Student: The target is an SCP2 domain-containing protein from a diatom, with this sequence: MSSTSEVFAAMSEAVAGNGGKSLQRKFKQGKVVFTINGDNVYSLDLSSPTDCKVAEGDIFDGKADLQVLCTEEVMGKMINKEIQPQQAFMKGMLKIKGKMNLAMKLTAVLAATRKKLPTSKL

The starting binder is a nanobody: EVQLVESGGGLVQAGGSLRLSCAASGFTGSTSLMGWYRQAPGKQRVVVASIYPPDLHYYPDSVKGRFTISRDNAKNTVYLQMNSLKPEDTAVYYCAKKGTFGKSDNHWGQGTQVTVSS

The predicted pose of the binder on its target:
């Protein structure tokens, strides 16, 4: 099972260069904050016209388009396709606040992240 | 600058309740991820409640159902209601604002002692 830091490092790799541009088209630019275990905060910035990135902390200072909260276990299950984000949301395992169209596209970010994780971590 | 001042700690018997307060200044609490953490002797500081405005809350299983985080935006104050306290809840409790630039940028209060006797 991948740790939180490994997941977000993989997400950072996934949004680098052309990967970020592909995701940016699907999201039509977006600012996403993930909070894992109520403690570990990461930002995904798909709003830059030239450079998408993942950073530790809330780089949007509370102004993200989407807030996503879950445990490390739930994140791992979604990455491994053991549970779909919509299913996790319906069960209260994934908490989301913000623009629902961005929430529905979260699967694309997770799929891109999964591709950057070693097979032994899936 | 960012300041967090905790109050409301003390000695209480098992099964009792306490309400902690965290007065915040130097930032807008209503738009910040804030939380309560605790550190027992010899242990690492761990999160026991988090709040992200306006209505998202997090609790680990060890305190879920017993602890409630809340915020009074007019007073820029965050609260932790702790019910059904156990000796295992004995710790220094800290209020925190999560940092813009990661964990090194977190802001902490000085802490308030909570002691639960059997």
């Amino acid at each position: 099972m991948s740790s939180t830091s490994e997941v977000f490092a993989a997400m950072s790799e996934a949004v680098a260069g052309n990967g970020g541009k592909s995701l940016q088209r699907k999201f039509k630019q977006g600012k996403v904050v993930f909070t894992i275990n109520g403690d570990n905060v990461y930002s995904l910035d798909l709003s830059s016209p030239t450079d998408c990135k993942v950073a530790e902390g809330d780089i949007f200072d509370g102004k993200a388009d989407l807030q996503v909260l879950c445990t490390e276990e739930v994140m791992g299950k979604m990455i491994n396709k053991e549970i779909q984000p919509q299913q996790a949301f319906m069960k209260g395992m994934l908490k989301i606040k913000g623009k629902m169209n961005l929430a529905m596209k979260l699967t694309a970010v997770l799929a891109a992240t999964r591709k950057k994780l070693p097979t032994s971590k899936l | 600058e960012v300041q967090l001042v905790e109050s409301g700690g003390g000695l209480v018997q098992a099964g009792g309740s306490l309400r902690l307060s965290c007065a915040a200044s130097g930032f807008t609490g209503s738009t910040s991820l804030m939380g309560w953490y605790r550190q027992a002797p010899g242990k690492q500081r761990v999160v026991v409640a988090s709040i992200y405005p306006p209505d998202l809350h997090y609790y680990p299983d060890s305190v879920k159902g017993r602890f409630t985080i809340s915020r009074d935006n007019a007073k820029n104050t965050v609260y932790l209601q702790m019910n059904s306290l156990k000796p295992e809840d004995t710790a220094v409790y800290y209020c925190a604002k999560k940092g813009t630039f990661g964990k090194s940028d977190n802001h902490w209060g000085q802490g308030t002692q909570v002691t639960v006797s059997s």

Where do they meet?

Tutor: On a patch of target strands and loops. Every structure and outcome here is computed, with no experimental check. Numbering runs sequentially along each chain, without an antibody scheme.

Binder Y37, S50, Y58 and K98 gather around the target's N37, G38 and D39, with K98 forming a salt bridge to D39. Binder residues 54 to 57, in CDR2, meet target K95 and K97. In CDR3, T100 rests on target I59, within an acidic stretch containing E56, D58 and D61.

Student: Call the best design at each point the parent. How does the binder mutant P54L/K98R fare against it?

Tutor: It is predicted to fare worse. In the parent, P54 lies against target K97, while K98 bonds to both the side chain and backbone of target D39. Arginine keeps the charge, but its broader tip may fit poorly. The mutant has no reliable pose, and either edit could be responsible.

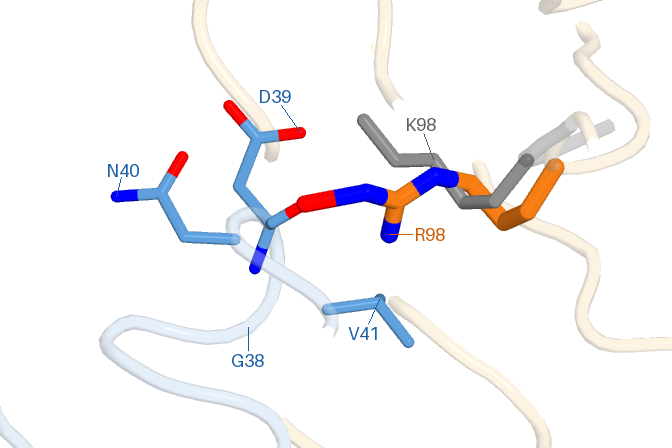
K98R is shown with the old side chain in gray, the new one in orange, and target G38, D39, N40 and V41 in blue. Only one of the repeated predictions is pictured each time, with dashes for its possible hydrogen bonds; some don't hold up in repeat predictions, and the text doesn't count them.

Student: Would G102A bind more weakly than the parent, or more strongly?

Tutor: More weakly, by prediction. G102 in CDR3 only grazes target E56 and G57. The mutant cannot be placed with confidence, but a methyl group may crowd that approach or restrict a bend that glycine allows.

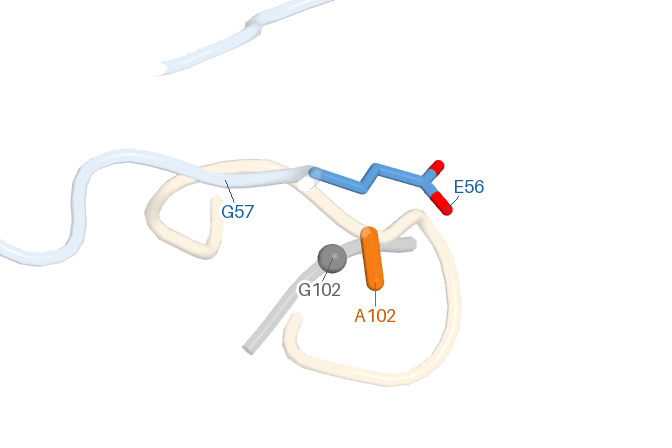
G102A is overlaid on the parent's pose beside target E56 and G57.

Student: What should S50N/K98P do to target engagement?

Tutor: It is expected to weaken it greatly. S50 in CDR2 hydrogen-bonds to the backbone of target G38, and asparagine may be too long for that role. Proline cannot supply K98's salt bridge and could distort CDR3. With no dependable pose, both remain inferences.

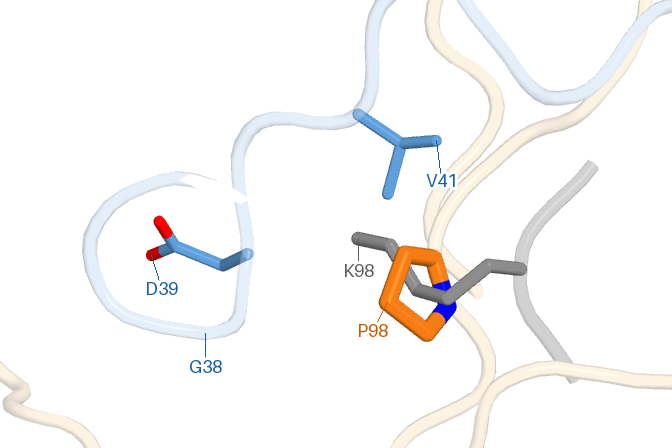
K98P is shown near target G38, D39 and V41.

Student: How does L33R/T100S compare with the parent?

Tutor: It fares far worse in the prediction, and its placement is uncertain. L33 in CDR1 lightly touches target T35 and V41, where a long, charged arginine may be unwelcome. Serine also lacks the methyl group that may help T100 rest on target I59.

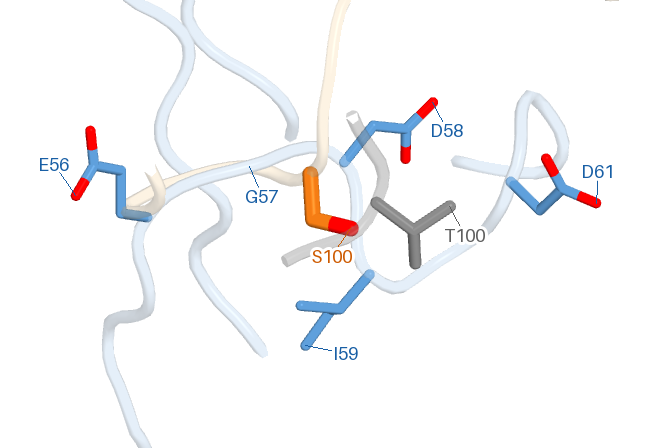
T100S is overlaid on the parent's pose near target D58, I59 and D61.

Student: Would L33D/Y58T bind more weakly or more strongly?

Tutor: Weaker binding is predicted, with no trustworthy pose. Aspartate would bring charge near the target's nonpolar V41. In CDR2, threonine would replace the broad Y58 ring that covers target N37 and G38. Either could account for the loss.

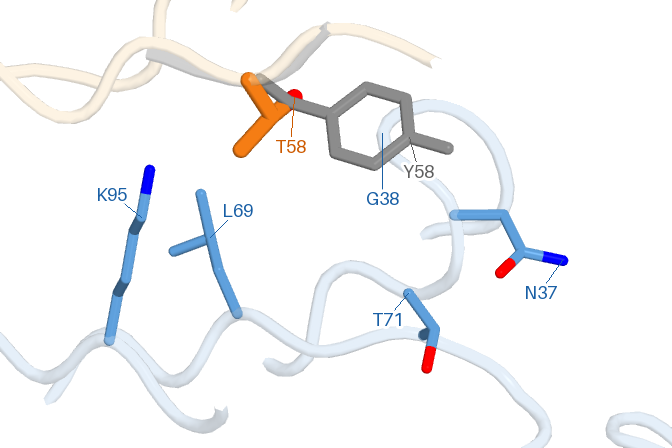
Y58T is overlaid on the parent's pose near target N37, G38 and L69.

Student: Predict the consequence of T100R/S104N for engagement.

Tutor: Stronger engagement is expected, and this mutant becomes the parent. Where T100 simply rests on target I59, R100 hydrogen-bonds to that residue's backbone, makes a backbone-to-backbone hydrogen bond with target D58, and lies against target D61. A long, positive side chain plausibly suits this acidic loop. Binder position 104 has no steady contact before or after, so the contacts point toward R100, though the edits are not separated.

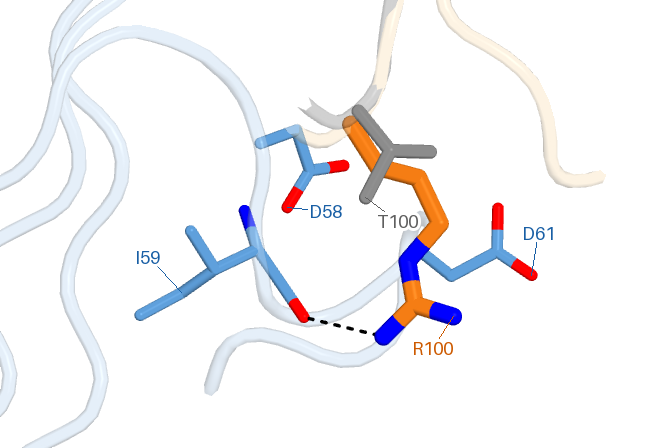
T100R is shown with target D58, I59 and D61.

Student: How does L33R/R100K fare against this parent?

Tutor: Far worse, as computed, with no settled pose. In this parent, L33 sits against target V41 and D58, a fit that arginine may disrupt. Lysine keeps R100's charge but offers fewer hydrogen-bond donors. The pair does not tell us what lysine alone would do.

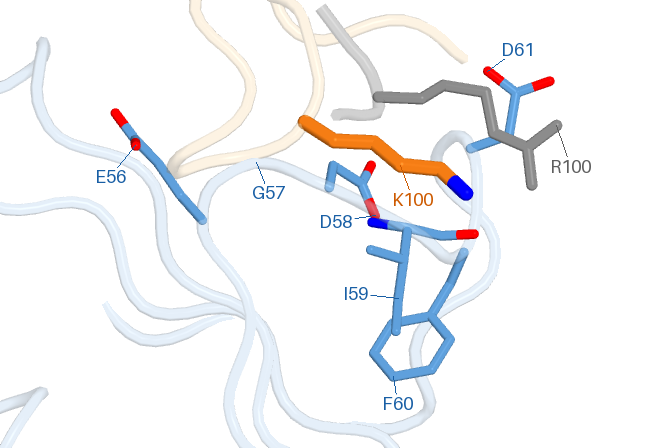
R100K is overlaid on the parent's pose beside target residues E56 to D61.

Student: Would L33V/R100H be the weaker binder or the stronger?

Tutor: Much the weaker, the prediction says. Valine stays nonpolar but may fall short of target V41. Histidine is shorter than arginine and mostly neutral, so it may suit the acidic loop less well. No reliable pose is available to check either idea.

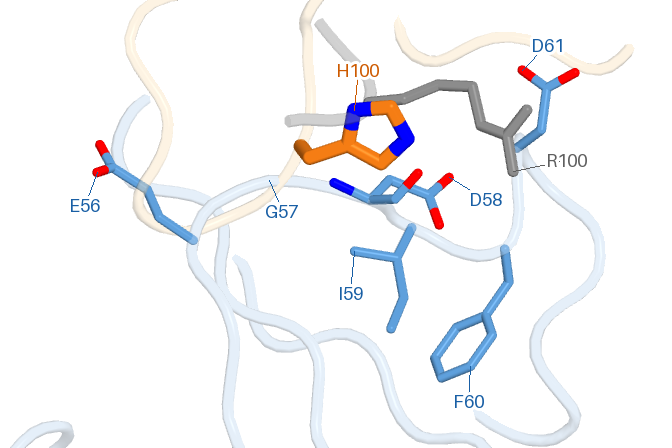
R100H is overlaid on the parent's pose beside target residues E56 to D61.

Student: What does L33R alone do to engagement?

Tutor: It is predicted to weaken it sharply, leaving the pose uncertain. The nearby negative charge of target D58 apparently does not compensate for replacing leucine against target V41. This edit could therefore explain the losses of both earlier mutants containing it, whatever their other edits contribute.

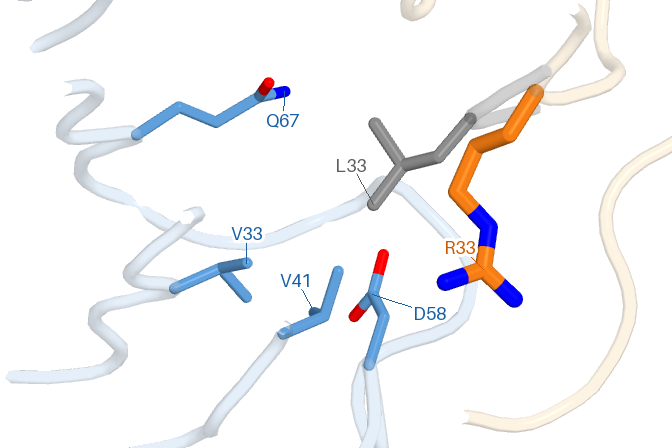
L33R is shown among target V33, V41, D58 and Q67.

Student: How does G102S/K103G fare?

Tutor: Far worse, by prediction. Both CDR3 residues only brush target E56, and G102 also brushes target G57, so the contacts hardly explain it. The mutant has no clear placement. Shifting the glycine may reshape the loop, and losing lysine removes a positive charge near an acidic surface.

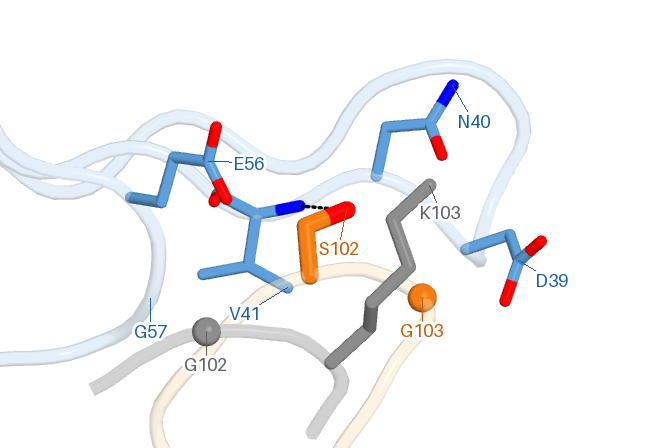
G102S/K103G is shown with target D39, N40, V41, E56 and G57.

Student: Would T31Y/L56E bind more weakly or more strongly?

Tutor: Far more weakly, as modelled, and without a convincing pose. T31 in CDR1 skims target D61 and G62, where tyrosine may be too bulky. L56 in CDR2 lies against target K97. Glutamate might seem a natural partner, but lysine also has a hydrocarbon stem that leucine can cover. Either edit could be costly.

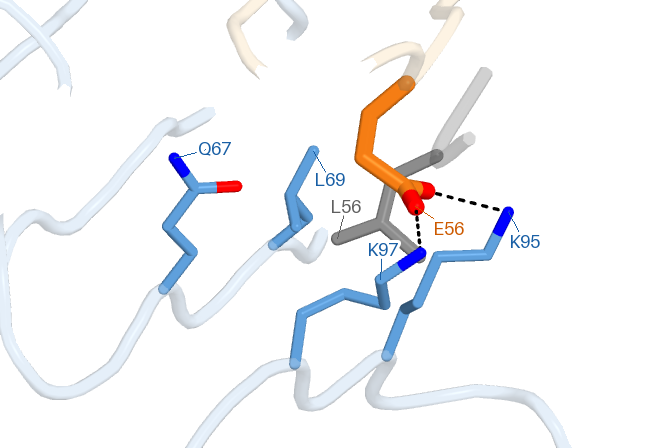
L56E is shown with target Q67, L69, K95 and K97.

Student: Predict the effect of Y52F/R100T on engagement.

Tutor: Much weaker engagement is expected. Y52 in CDR2 rests on target T35 and L69 and hydrogen-bonds to the backbone of target G38. Phenylalanine keeps the ring but lacks the hydroxyl, while threonine at 100 presumably gives up arginine's bonds to the acidic loop. The pose is unresolved, as is each edit's share.

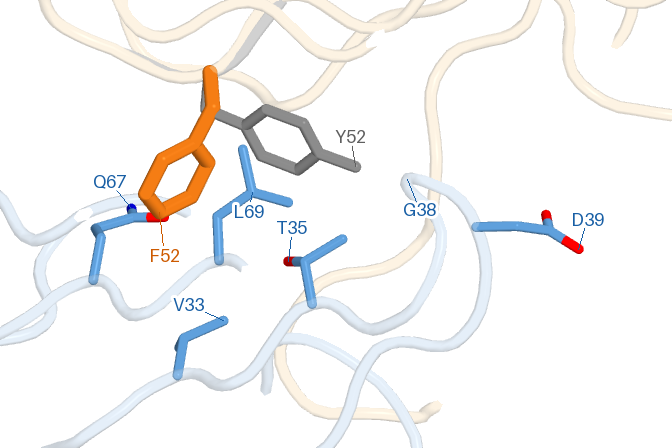
Y52F is overlaid on the parent's pose near target T35, G38 and L69.

Student: How does P53S compare with the parent?

Tutor: It is predicted to fare far better, and becomes the parent. P53 in CDR2 only grazes target Q67, whereas S53 hydrogen-bonds to target K97. Binder L56 gains contact with target Q67, while binder V47 and P54 lose their packing against target G38 and K97, respectively. Replacing one of two consecutive prolines may let the loop settle more comfortably, besides adding a hydroxyl.

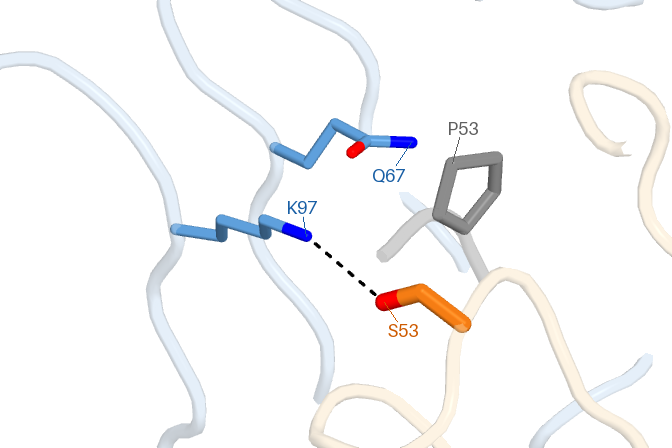
P53S is shown with target Q67 and K97.

Student: Would L33S/S53I bind more weakly than this parent, or more strongly?

Tutor: Far more weakly, according to the prediction, with no secure pose. Here L33 lightly touches target T35, G38, D39 and V41, and serine may leave a gap. Isoleucine at 53 adds bulk and has no hydroxyl to offer target K97. Both may contribute.

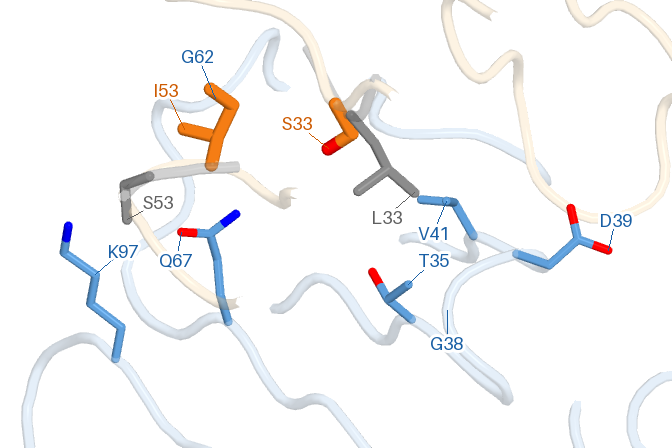
L33S/S53I is overlaid on the parent's pose near target T35, V41, Q67 and K97.

Student: What should H57W do to engagement?

Tutor: Little change is predicted, and the parent stays. H57 in CDR2 makes a backbone hydrogen bond to target K95, whereas W57 packs against that lysine. Binder Y58 gains contact with target L69 as Y52 loses it, and S53 loses its bond to target K97. The gains may offset the losses, which also suggests that serine's benefit goes beyond that bond.

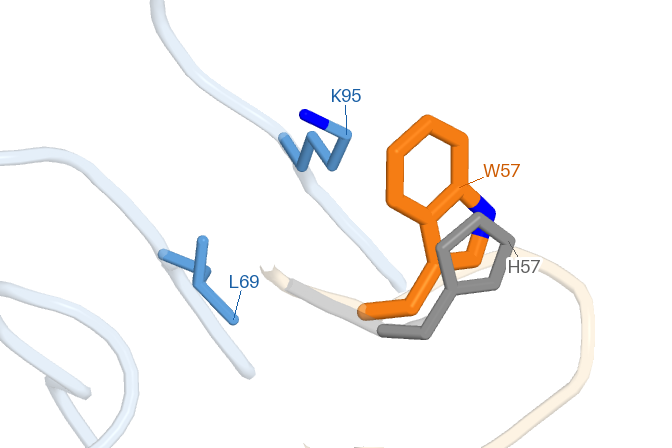
H57W is shown with target L69 and K95.

Student: How does S53L fare?

Tutor: Worse, as computed. Leucine leans on target Q67 instead of bonding to target K97. Next door, binder Y52 gains a hydrogen bond to target D58 but loses its bond to target T35 and its packing on T35 and L69. The larger side chain seems to pull its neighbor out of a favorable position.

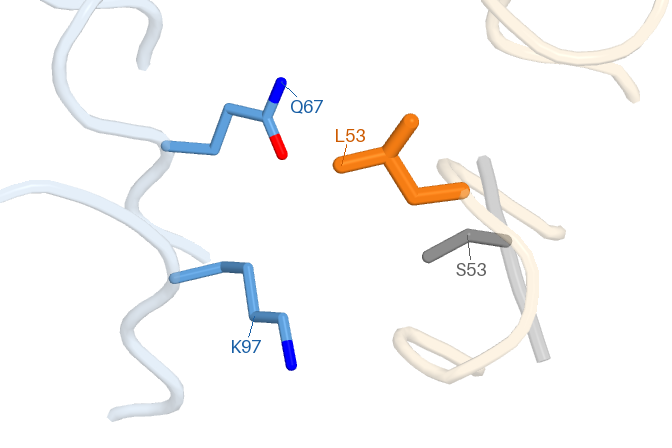
S53L is shown with target Q67 and K97.

Student: Would Y58L bind more weakly or more strongly?

Tutor: Much weaker binding is predicted. Y58 lies against target N37 and G38, and a flat ring probably covers the exposed backbone at glycine better than branched leucine can. The mutant cannot be reliably placed, but this reading also fits the loss with L33D/Y58T.

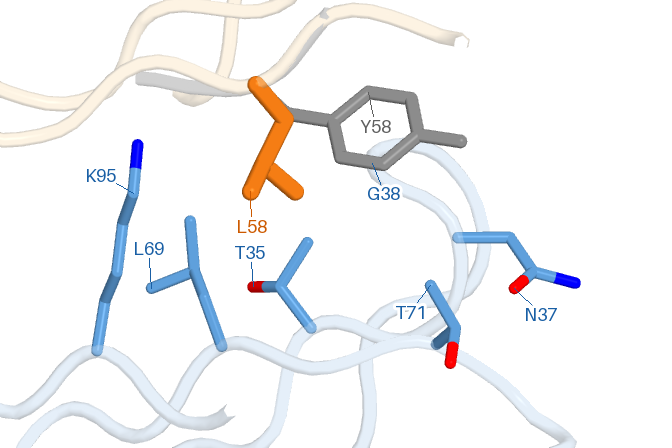
Y58L is overlaid on the parent's pose near target N37, G38 and L69.

Student: Which design comes out best overall?

Tutor: The one carrying P53S/T100R/S104N, which is predicted to be far better than the start and has a confidently modelled interface: EVQLVESGGGLVQAGGSLRLSCAASGFTGSTSLMGWYRQAPGKQRVVVASIYSPDLHYYPDSVKGRFTISRDNAKNTVYLQMNSLKPEDTAVYYCAKKGRFGKNDNHWGQGTQVTVSS

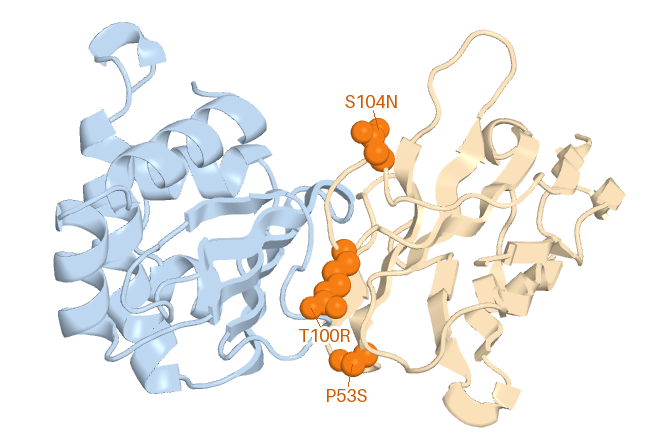
The whole complex is shown with the target in pale blue, the binder in pale orange, and the P53S/T100R/S104N side chains as orange spheres.

Student: So what does this target want from a binder?

Tutor: Around target N37 to D39, the predictions favor an aromatic ring at binder 58, a small hydroxyl side chain at 50, and Y37 and K98 as partners for target D39. Some of these preferences rest only on contacts or paired edits.

Along the target's T35, Q67, L69, K95 and K97, they favor a CDR2 with tyrosine at 52, a small polar serine at 53, an acidic D55 for the salt bridge to target K97, and a nonpolar L56. Binder position 57 accepts histidine or tryptophan.

At the target's acidic stretch, they favor arginine at binder 100 and glycine at 102. In the best design, G102 makes a backbone-to-backbone hydrogen bond with target E56, and binder T31 bonds to the backbone of target D61.

They argue against proline or a bulky nonpolar residue at 53, losing the ring at 58, adding a side chain at 102, and replacing L33, most clearly with arginine. Even a residue that scarcely touches the target can be costly to change.